Biochemist: This site on the Endozoicomonas leucyl/phenylalanyl-tRNA--protein transferase mixes greasy side chains with charges and exposed backbone. How does a nanobody cover the greasy parts without stranding polar groups away from water?

The target: MLLNTIHLIVFKVQNFQSLCNIKLSMDIFLHQLNPVKADFPPVSEALEQPNGLLAFAGTLNTPTLLTAYQQGIFPWFNEGEPILWWSPDPRMIIRPESLHISRSMKKELRRHNYQITIDQNFSGVMHQCRVLREHAEGTWITNQMEAAYNQLHREGYAHSVEITDDGELVGGIYGLAMDRMFFGESMFSKKTNASKLAIIYLCRFLAEQGIKILDCQVPNPHLESLGAIRIPRHLFMKYLKRYCRSTESVANWN

The starting nanobody, numbered sequentially rather than by an antibody scheme: QVQLVESGGGLVQPGGSLRLSCAASGFTFRYYGMNWVRQPPGKGLEWVSGISRYRGSAVYADSVEGRFTIIRDNDKKMVYLQMTSLKTEDTAVYYCAKDYFGLQGKDPEDLAHEGQGTQVTVSS

Computed backbone of the complex, before any changes:
């Protein structure tokens, strides 16, 4: 579940005053993004502690976000913090064509009688990811993030899978699609196995559509049980160069 | 509640043709792959053909490829199986089935079939 990964990053950022004090006693530099240009440094410059912290500031407009994702970089920050940009090492991925689902898991998932749609309620999926996170462990899906990703959805870059039970939204997953890549952002589950069904359906759809890599960003034991693997960041960057040469998805999301 | 209602079966001579229909309701049809499976007399279910979500790409079992055509109509929520050059070994009850995990499932035990099926009998 992406929740655990996000909260690990949140813990590191919640000690930002401690990081500033450490910076004063150490020669540690963090790149400040230009407010107009997406001038990201090489991902090899990301800190080891906290893992993957690369830059701060900039904006969450569409050109900046697309540039960041194409370079293996994503925003993650708490309410009241500056925008923080990350590229962790190792990176976690799923190869959609390699997803394996046991017979017993398939049978269990079918017993719920959940319904599946694509892009019918992106704002609802993202909002549920935000509110369930706020309730449990604090907030990294800020008002700024929600607005920015809803705009990416309106522009055709961000997509969602919705899981409903008798008309009620009970699970989902959202992320960005560019070229042959899908960048998973967050998922939620309000009823048993709803998020698991969402990611399984997403992976089978991605495989059919020719998407090669589902980026899970950070290691997560739950995703490893579904077939996610850890890879070195430098290998992830090679996959981006091969599979993310355009901002336009190869998948038909209609 | 999910419903799949098959029709169009009947008695036909070898070499003949039939068109099976499946009316679907109770789910958002266009987001699911659809399949035909059949149960020959005294035997288990076997997969016949599938069509992926939305506009659909079709796949067929080796025994029917070239003779059967699967078609979907998302506006009418219908799946069809156009059968030609029918053989006696095509005699079975035919069911349509929803692919619960999205797009394509070829193991008949993993497909949800809800209807009573439609009998196809190929006999001289």
């Amino acid at each position: 579940m992406l929740l655990n990964t996000i909260h690990l990053i949140v813990f590191k950022v919640q000690n930002f005053q401690s990081l500033c004090n450490i910076k004063l006693s150490m020669d540690i530099f963090l790149h400040q993004l230009n407010p107009v240009k997406a001038d990201f440094p090489p991902v090899s410059e990301a800190l080891e502690q906290p893992n993957g912290l690369l830059a701060f500031a900039g904006t969450l407009n569409t050109p900046t976000l697309l540039t960041a994702y194409q370079q293996g970089i994503f925003p993650w920050f708490n309410e009241g913090e500056p925008i923080l940009w990350w590229s962790p090492d190792p990176r976690m991925i799923i190869r959609p064509e390699s997803l394996h689902i046991s017979r017993s898991m398939k049978k269990e998932l079918r017993r719920h009688n959940y319904q599946i749609t694509i892009d019918q309620n992106f704002s609802g999926v993202m909002h549920q990811c935000r509110v369930l996170r706020e309730h449990a462990e604090g907030t990294w899906i800020t008002n700024q993030m929600e607005a920015a990703y809803n705009q990416l959805h309106r522009e055709g870059y961000a997509h969602s899978v919705e899981i409903t039970d008798d008309g009620e939204l009970v699970g989902g997953i959202y992320g960005l699609a560019m070229d042959r890549m899908f960048f998973g952002e967050s998922m939620f589950s309000k009823k048993t196995n709803a998020s698991k069904l969402a990611i399984i359906y997403l992976c089978r759809f991605l495989a059919e559509q020719g998407i090669k890599i589902l980026d899970c960003q950070v290691p997560n034991p739950h995703l490893e049980s579904l077939g996610a693997i850890r890879i070195p960041r430098h290998l992830f960057m090679k996959y981006l160069k091969r599979y993310c040469r355009s901002t336009e998805s190869v998948a038909n999301w209609n | 509640q999910v419903q799949l209602v098959e029709s169009g079966g009947g008695l036909v001579q070898p070499g003949g043709s039939l068109r099976l229909s499946c009316a679907a309701s109770g789910f958002t049809f266009r987001y699911y792959g659809m399949n035909w499976v059949r149960q020959p007399p005294g035997k288990g279910l076997e997969w016949v053909s599938g069509i992926s979500r939305y506009r659909g790409s079709a796949v067929y079992a080796d025994s029917v490829e070239g003779r059967f055509t699967i078609i979907r109509d998302n506006d009418k929520k219908m799946v069809y199986l156009q059968m030609t050059s029918l053989k006696t070994e095509d005699t079975a009850v035919y069911y349509c089935a929803k692919d619960y995990f999205g797009l394509q499932g070829k193991d008949p035990e993993d497909l949800a079939h809800e209807g009573q099926g439609t009998q196809v009998t190929v006999s001289s």

Structural biologist: We can compare each mutant with the reference, the best design so far. All structures and binding outcomes here are computed predictions, not measurements.

Biochemist: Where does the binder's Y54F mutant land relative to the start?

Structural biologist: Below it, as predicted. Y54 only grazes target N252 and N254, and the mutant cannot be placed reliably, so the contacts offer no explanation.

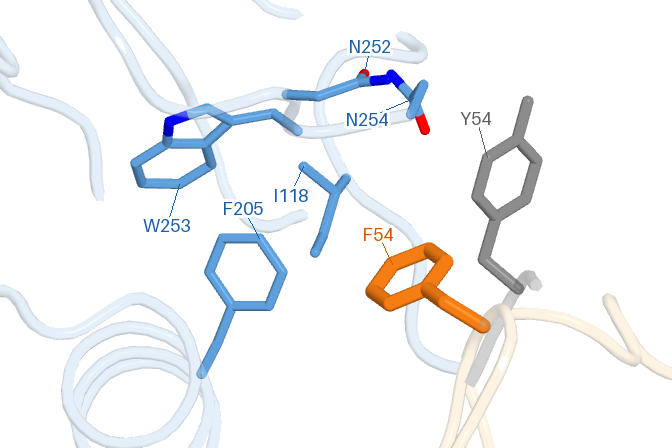
Y54F near target F205, N252 and N254, with the old side chain gray, the new orange and target residues blue. These views use one predicted model apiece and draw its polar contacts as dashes; some don't hold up in repeat predictions, and the text doesn't count them.

Biochemist: If we combine R53F, Y54F and L103Y, do we lose affinity?

Structural biologist: No, predicted affinity rises, and this becomes the reference. F53 keeps arginine's contact with target F205 and adds Y201, while F54 meets target F205 and W253. Y103's backbone hydrogen-bonds to target R204, which leucine only brushed. Better coverage of the aromatic patch may help, though Y54F alone does not.

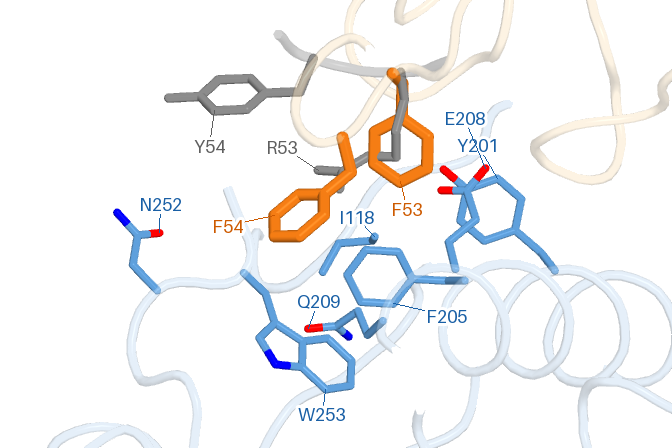
R53F and Y54F beside target Y201, F205 and W253.

Biochemist: Would T28P loosen the grip?

Structural biologist: No, the modelled grip tightens, so we keep it. Proline gives up threonine's hydrogen bonds to target Q115 and I116 but rests against Q115 and T117, and the backbone of binder G26 now bonds to Q115. Proline may steady the loop, although contacts also shift farther away.

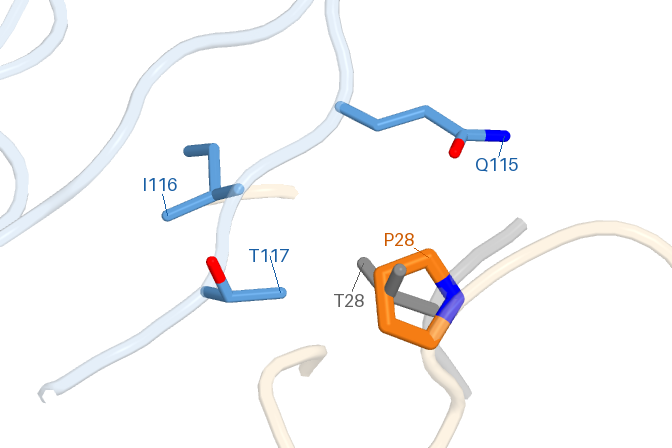
T28P beside target Q115, I116 and T117.

Biochemist: Where do Y32F, S52G and F53P together land?

Structural biologist: Below the reference, by prediction. F32 touches target Q115 but loses tyrosine's bond to the I116 backbone. G52 loses serine's bond to target E208, and P53 keeps target Y201 but leaves F205. The missing hydroxyls are plausible culprits, though neither is isolated.

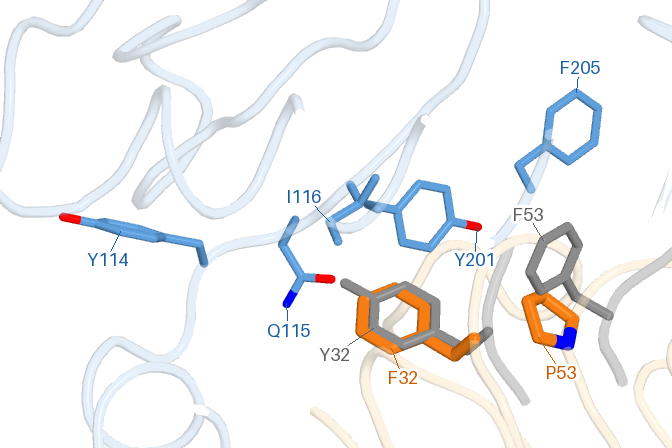
Y32F and F53P with target Q115, I116, Y201 and F205.

Biochemist: Do F54D and Y100F cost affinity?

Structural biologist: Yes, predicted affinity falls steeply, and no trustworthy pose emerges. In the reference, Y100 lies against target R110, Y114, I116 and L197 and bonds to Y114's backbone. Losing its hydroxyl could hurt, as could placing aspartate near a greasy patch.

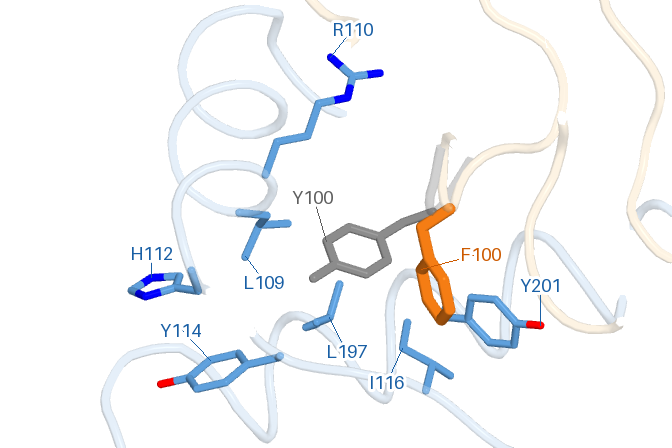
Y100F, laid onto the reference pose, with target R110, Y114, I116 and L197.

Biochemist: Would a mutant with Y31G, Y100D and L111F lose its hold?

Structural biologist: Yes, its predicted hold is far weaker and its placement uncertain. Y31 had covered target T117 and I118 and bonded to Q120, whereas L111 only skimmed target R110. Removing the rings of both Y31 and Y100 probably matters most.

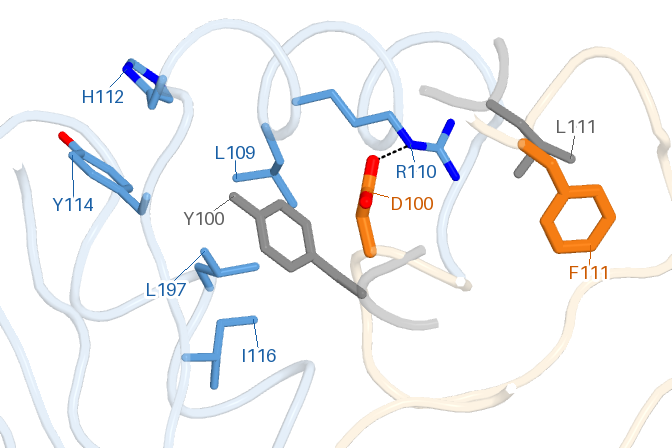
Y100D and L111F near target R110, Y114 and L197.

Biochemist: How does the combination of R30K, Y31R and F53R rank?

Structural biologist: Far below the reference in the predictions, with no dependable pose. R30 had bonded to the backbone of target N254, while the rings at 31 and 53 covered target I118, Y201 and F205. Charged side chains presumably suit that surface poorly.

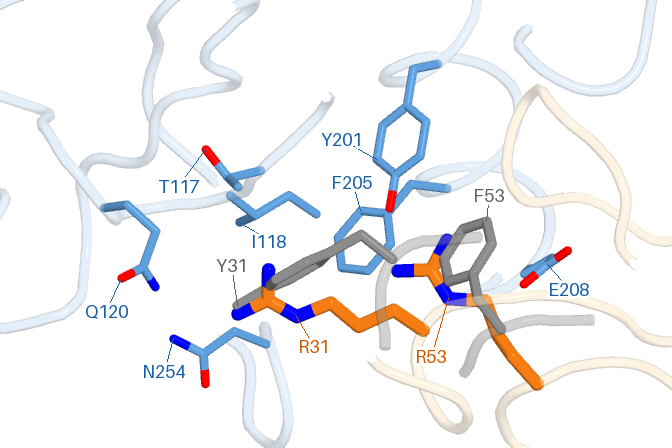
Y31R and F53R near target I118, Q120, Y201 and F205.

Biochemist: With Y32F, F54N and D107W, do we lose affinity?

Structural biologist: Yes, computed affinity drops sharply, and the binder sits differently. D107's salt bridge to target R103 gives way to tryptophan contacts elsewhere, including target I173, M187 and L223. F32 has no lasting partner and N54 merely grazes target E137. The new contacts apparently cannot replace the old arrangement.

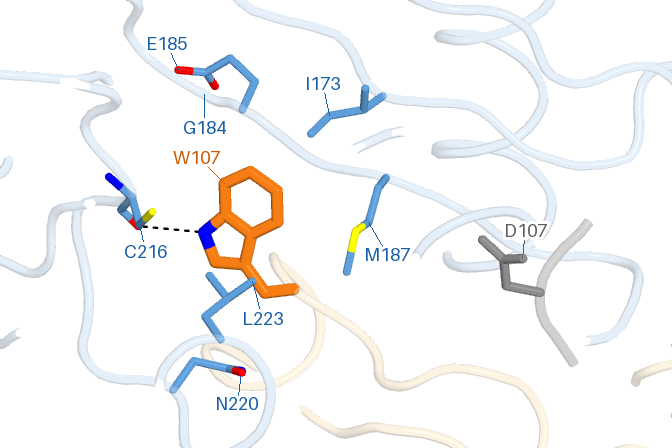
D107W, with the old binder laid onto the new pose, among target I173, M187 and L223.

Biochemist: Would Y32Q with F53P weaken the grip?

Structural biologist: No, it is predicted to tighten, making this the reference. The local contacts don't explain why: Q32 loses the bond to target I116, and P53 hardly reaches target Y201. Rearrangement may compensate, since binder D99 switches its salt bridge from target R110 to R204, and binder Y103 settles against target Y201.

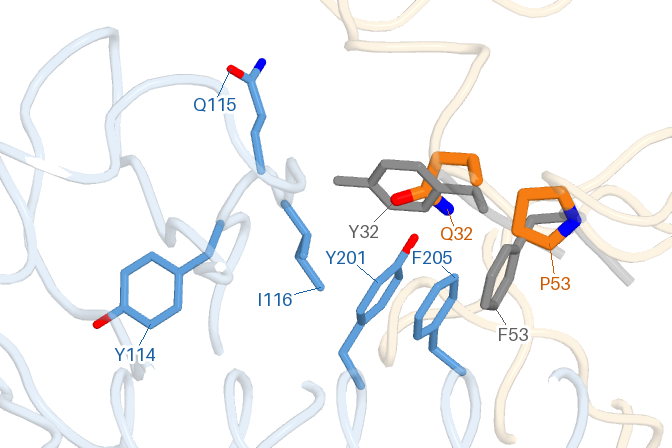
F53P and Y32Q with target I116, Y201 and F205.

Biochemist: Where does F54L with S57V fall?

Structural biologist: Above the reference in predicted binding, so both carry forward. L54 retains target F205 and N254 but loses I118. V57 replaces serine's hydrogen bond to target E208 with simple packing. These contacts don't clearly account for the gain.

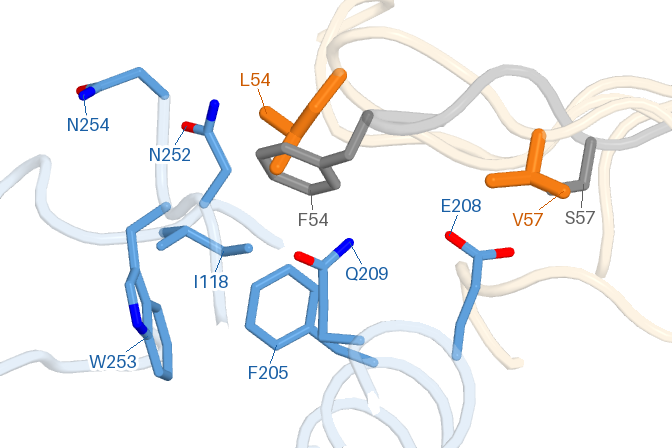
F54L and S57V near target I118, F205, E208 and N254.

Biochemist: Do we sacrifice affinity with S52D, Y100R and Y103F?

Structural biologist: Yes, the predicted loss is large. S52 and Y103 both hydrogen-bonded to target E208. Now F103 keeps the packing without that bond, and D52 puts a negative charge beside the glutamate, which likely repels it. R100 still contacts target R110, but that also pairs like charges.

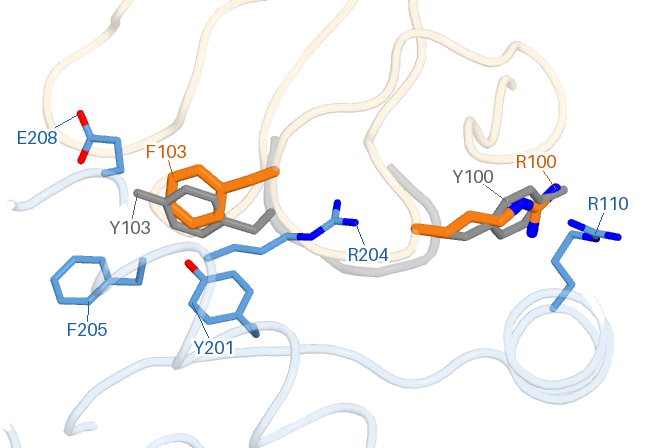
Y103F and Y100R with target R110, R204, F205 and E208.

Biochemist: Would Q32Y, L54F and Q104G slacken the hold?

Structural biologist: No, the modelled hold strengthens, and this becomes the reference. Y32 regains its bond to the backbone of target I116, and F54 again reaches target I118. G104, like glutamine, scarcely meets target R204. Binder R55 also gains contact with target E208 and Q209, and binder Y103 bonds to target F205's backbone. No single mutation can take the credit.

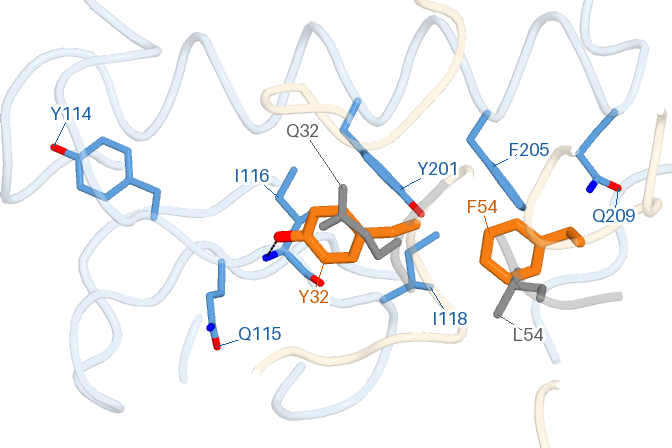
L54F and Q32Y beside target I116, I118 and F205.

Biochemist: Where do Y31F, F101L and G105N put us?

Structural biologist: Far below the reference, the prediction says. F31 stays on target T117 and I118 but loses the bond to Q120. L101 keeps target K106 and L109 but no longer reaches L197, and position 105 remains peripheral. The lost hydroxyl and shorter reach may both contribute.

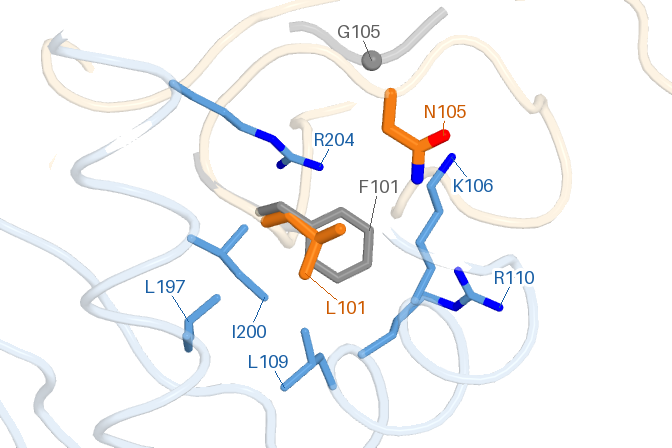
F101L and G105N near target K106, L109, L197 and R204.

Biochemist: Does affinity fall with Y32Q and A112D?

Structural biologist: Yes, it is expected to fall a long way. Q32 loses tyrosine's bond to target I116. D112 forms a salt bridge to target R110 where alanine had no stable partner, but binder E109 and D110 lose their bonds to that arginine, suggesting competition. Y32Q appeared in an improved mutant earlier, so I can't blame it alone.

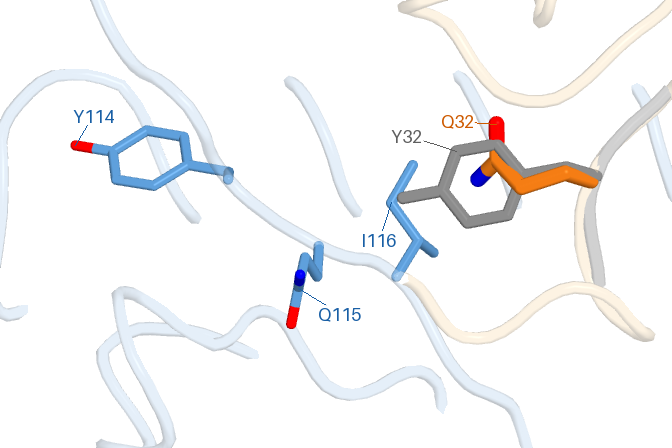
Y32Q beside target Y114, Q115 and I116.

Biochemist: Would Y32L, F54K and Y103I loosen the grip?

Structural biologist: Yes, the computed grip is much looser. L32 loses target I116, and K54 trades packing against target I118 and F205 for bonds to the W253 and N254 backbone. I103 keeps none of tyrosine's contacts along the target helix from Y201 to E208. Losing so much aromatic contact is the likely cost.

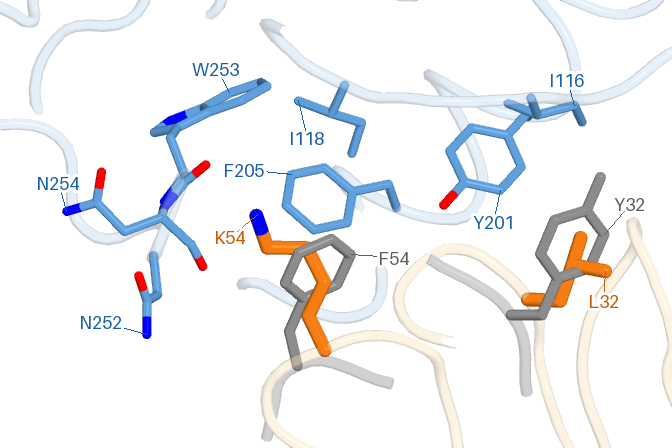
F54K and Y32L with target I116, F205, W253 and N254.

Biochemist: Which design comes out best overall?

Structural biologist: The one carrying T28P, R53P, Y54F, S57V, L103Y and Q104G. It is predicted to bind far better than the start, with a confidently modelled interface.

Its sequence: QVQLVESGGGLVQPGGSLRLSCAASGFPFRYYGMNWVRQPPGKGLEWVSGISPFRGVAVYADSVEGRFTIIRDNDKKMVYLQMTSLKTEDTAVYYCAKDYFGYGGKDPEDLAHEGQGTQVTVSS

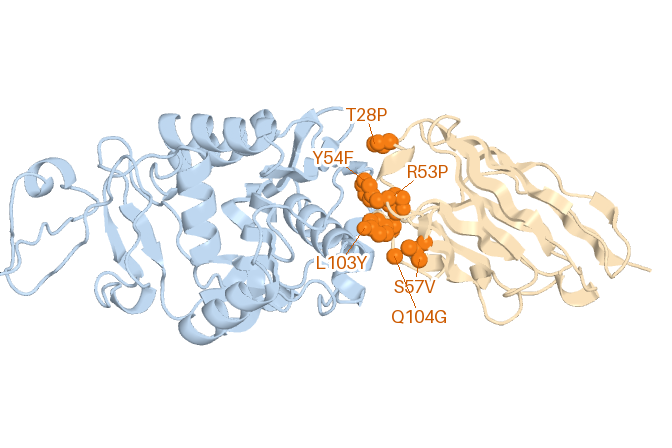
The whole final complex, with the target pale blue, the binder pale orange and side chains that differ from the start as orange spheres.

Biochemist: So what does this target want from a binder?

Structural biologist: The predictions favor aromatic rings, with hydroxyls where polar partners lie within reach. Binder Y31 covers target T117 and I118 and bonds to Q120, binder Y32 bonds to target I116's backbone, and binder Y103 lies along the helix and bonds to target E208. Phenylalanines fit at binder 54, against target I118 and F205, and at binder 101, against target K106, L109 and L197. Around them, binder P28 rests on the target strand, S52 bonds to target E208, Y100 leans on target R110, and D110 pairs with target K106 and R110.

The predictions disfavor mutants that replace binder Y31 or Y100, put a charge at 54, set an acid beside target E208, or add a competitor for target R110. Most mutations come in groups, however, and Y54F shows that the same change can fare differently alone and in company.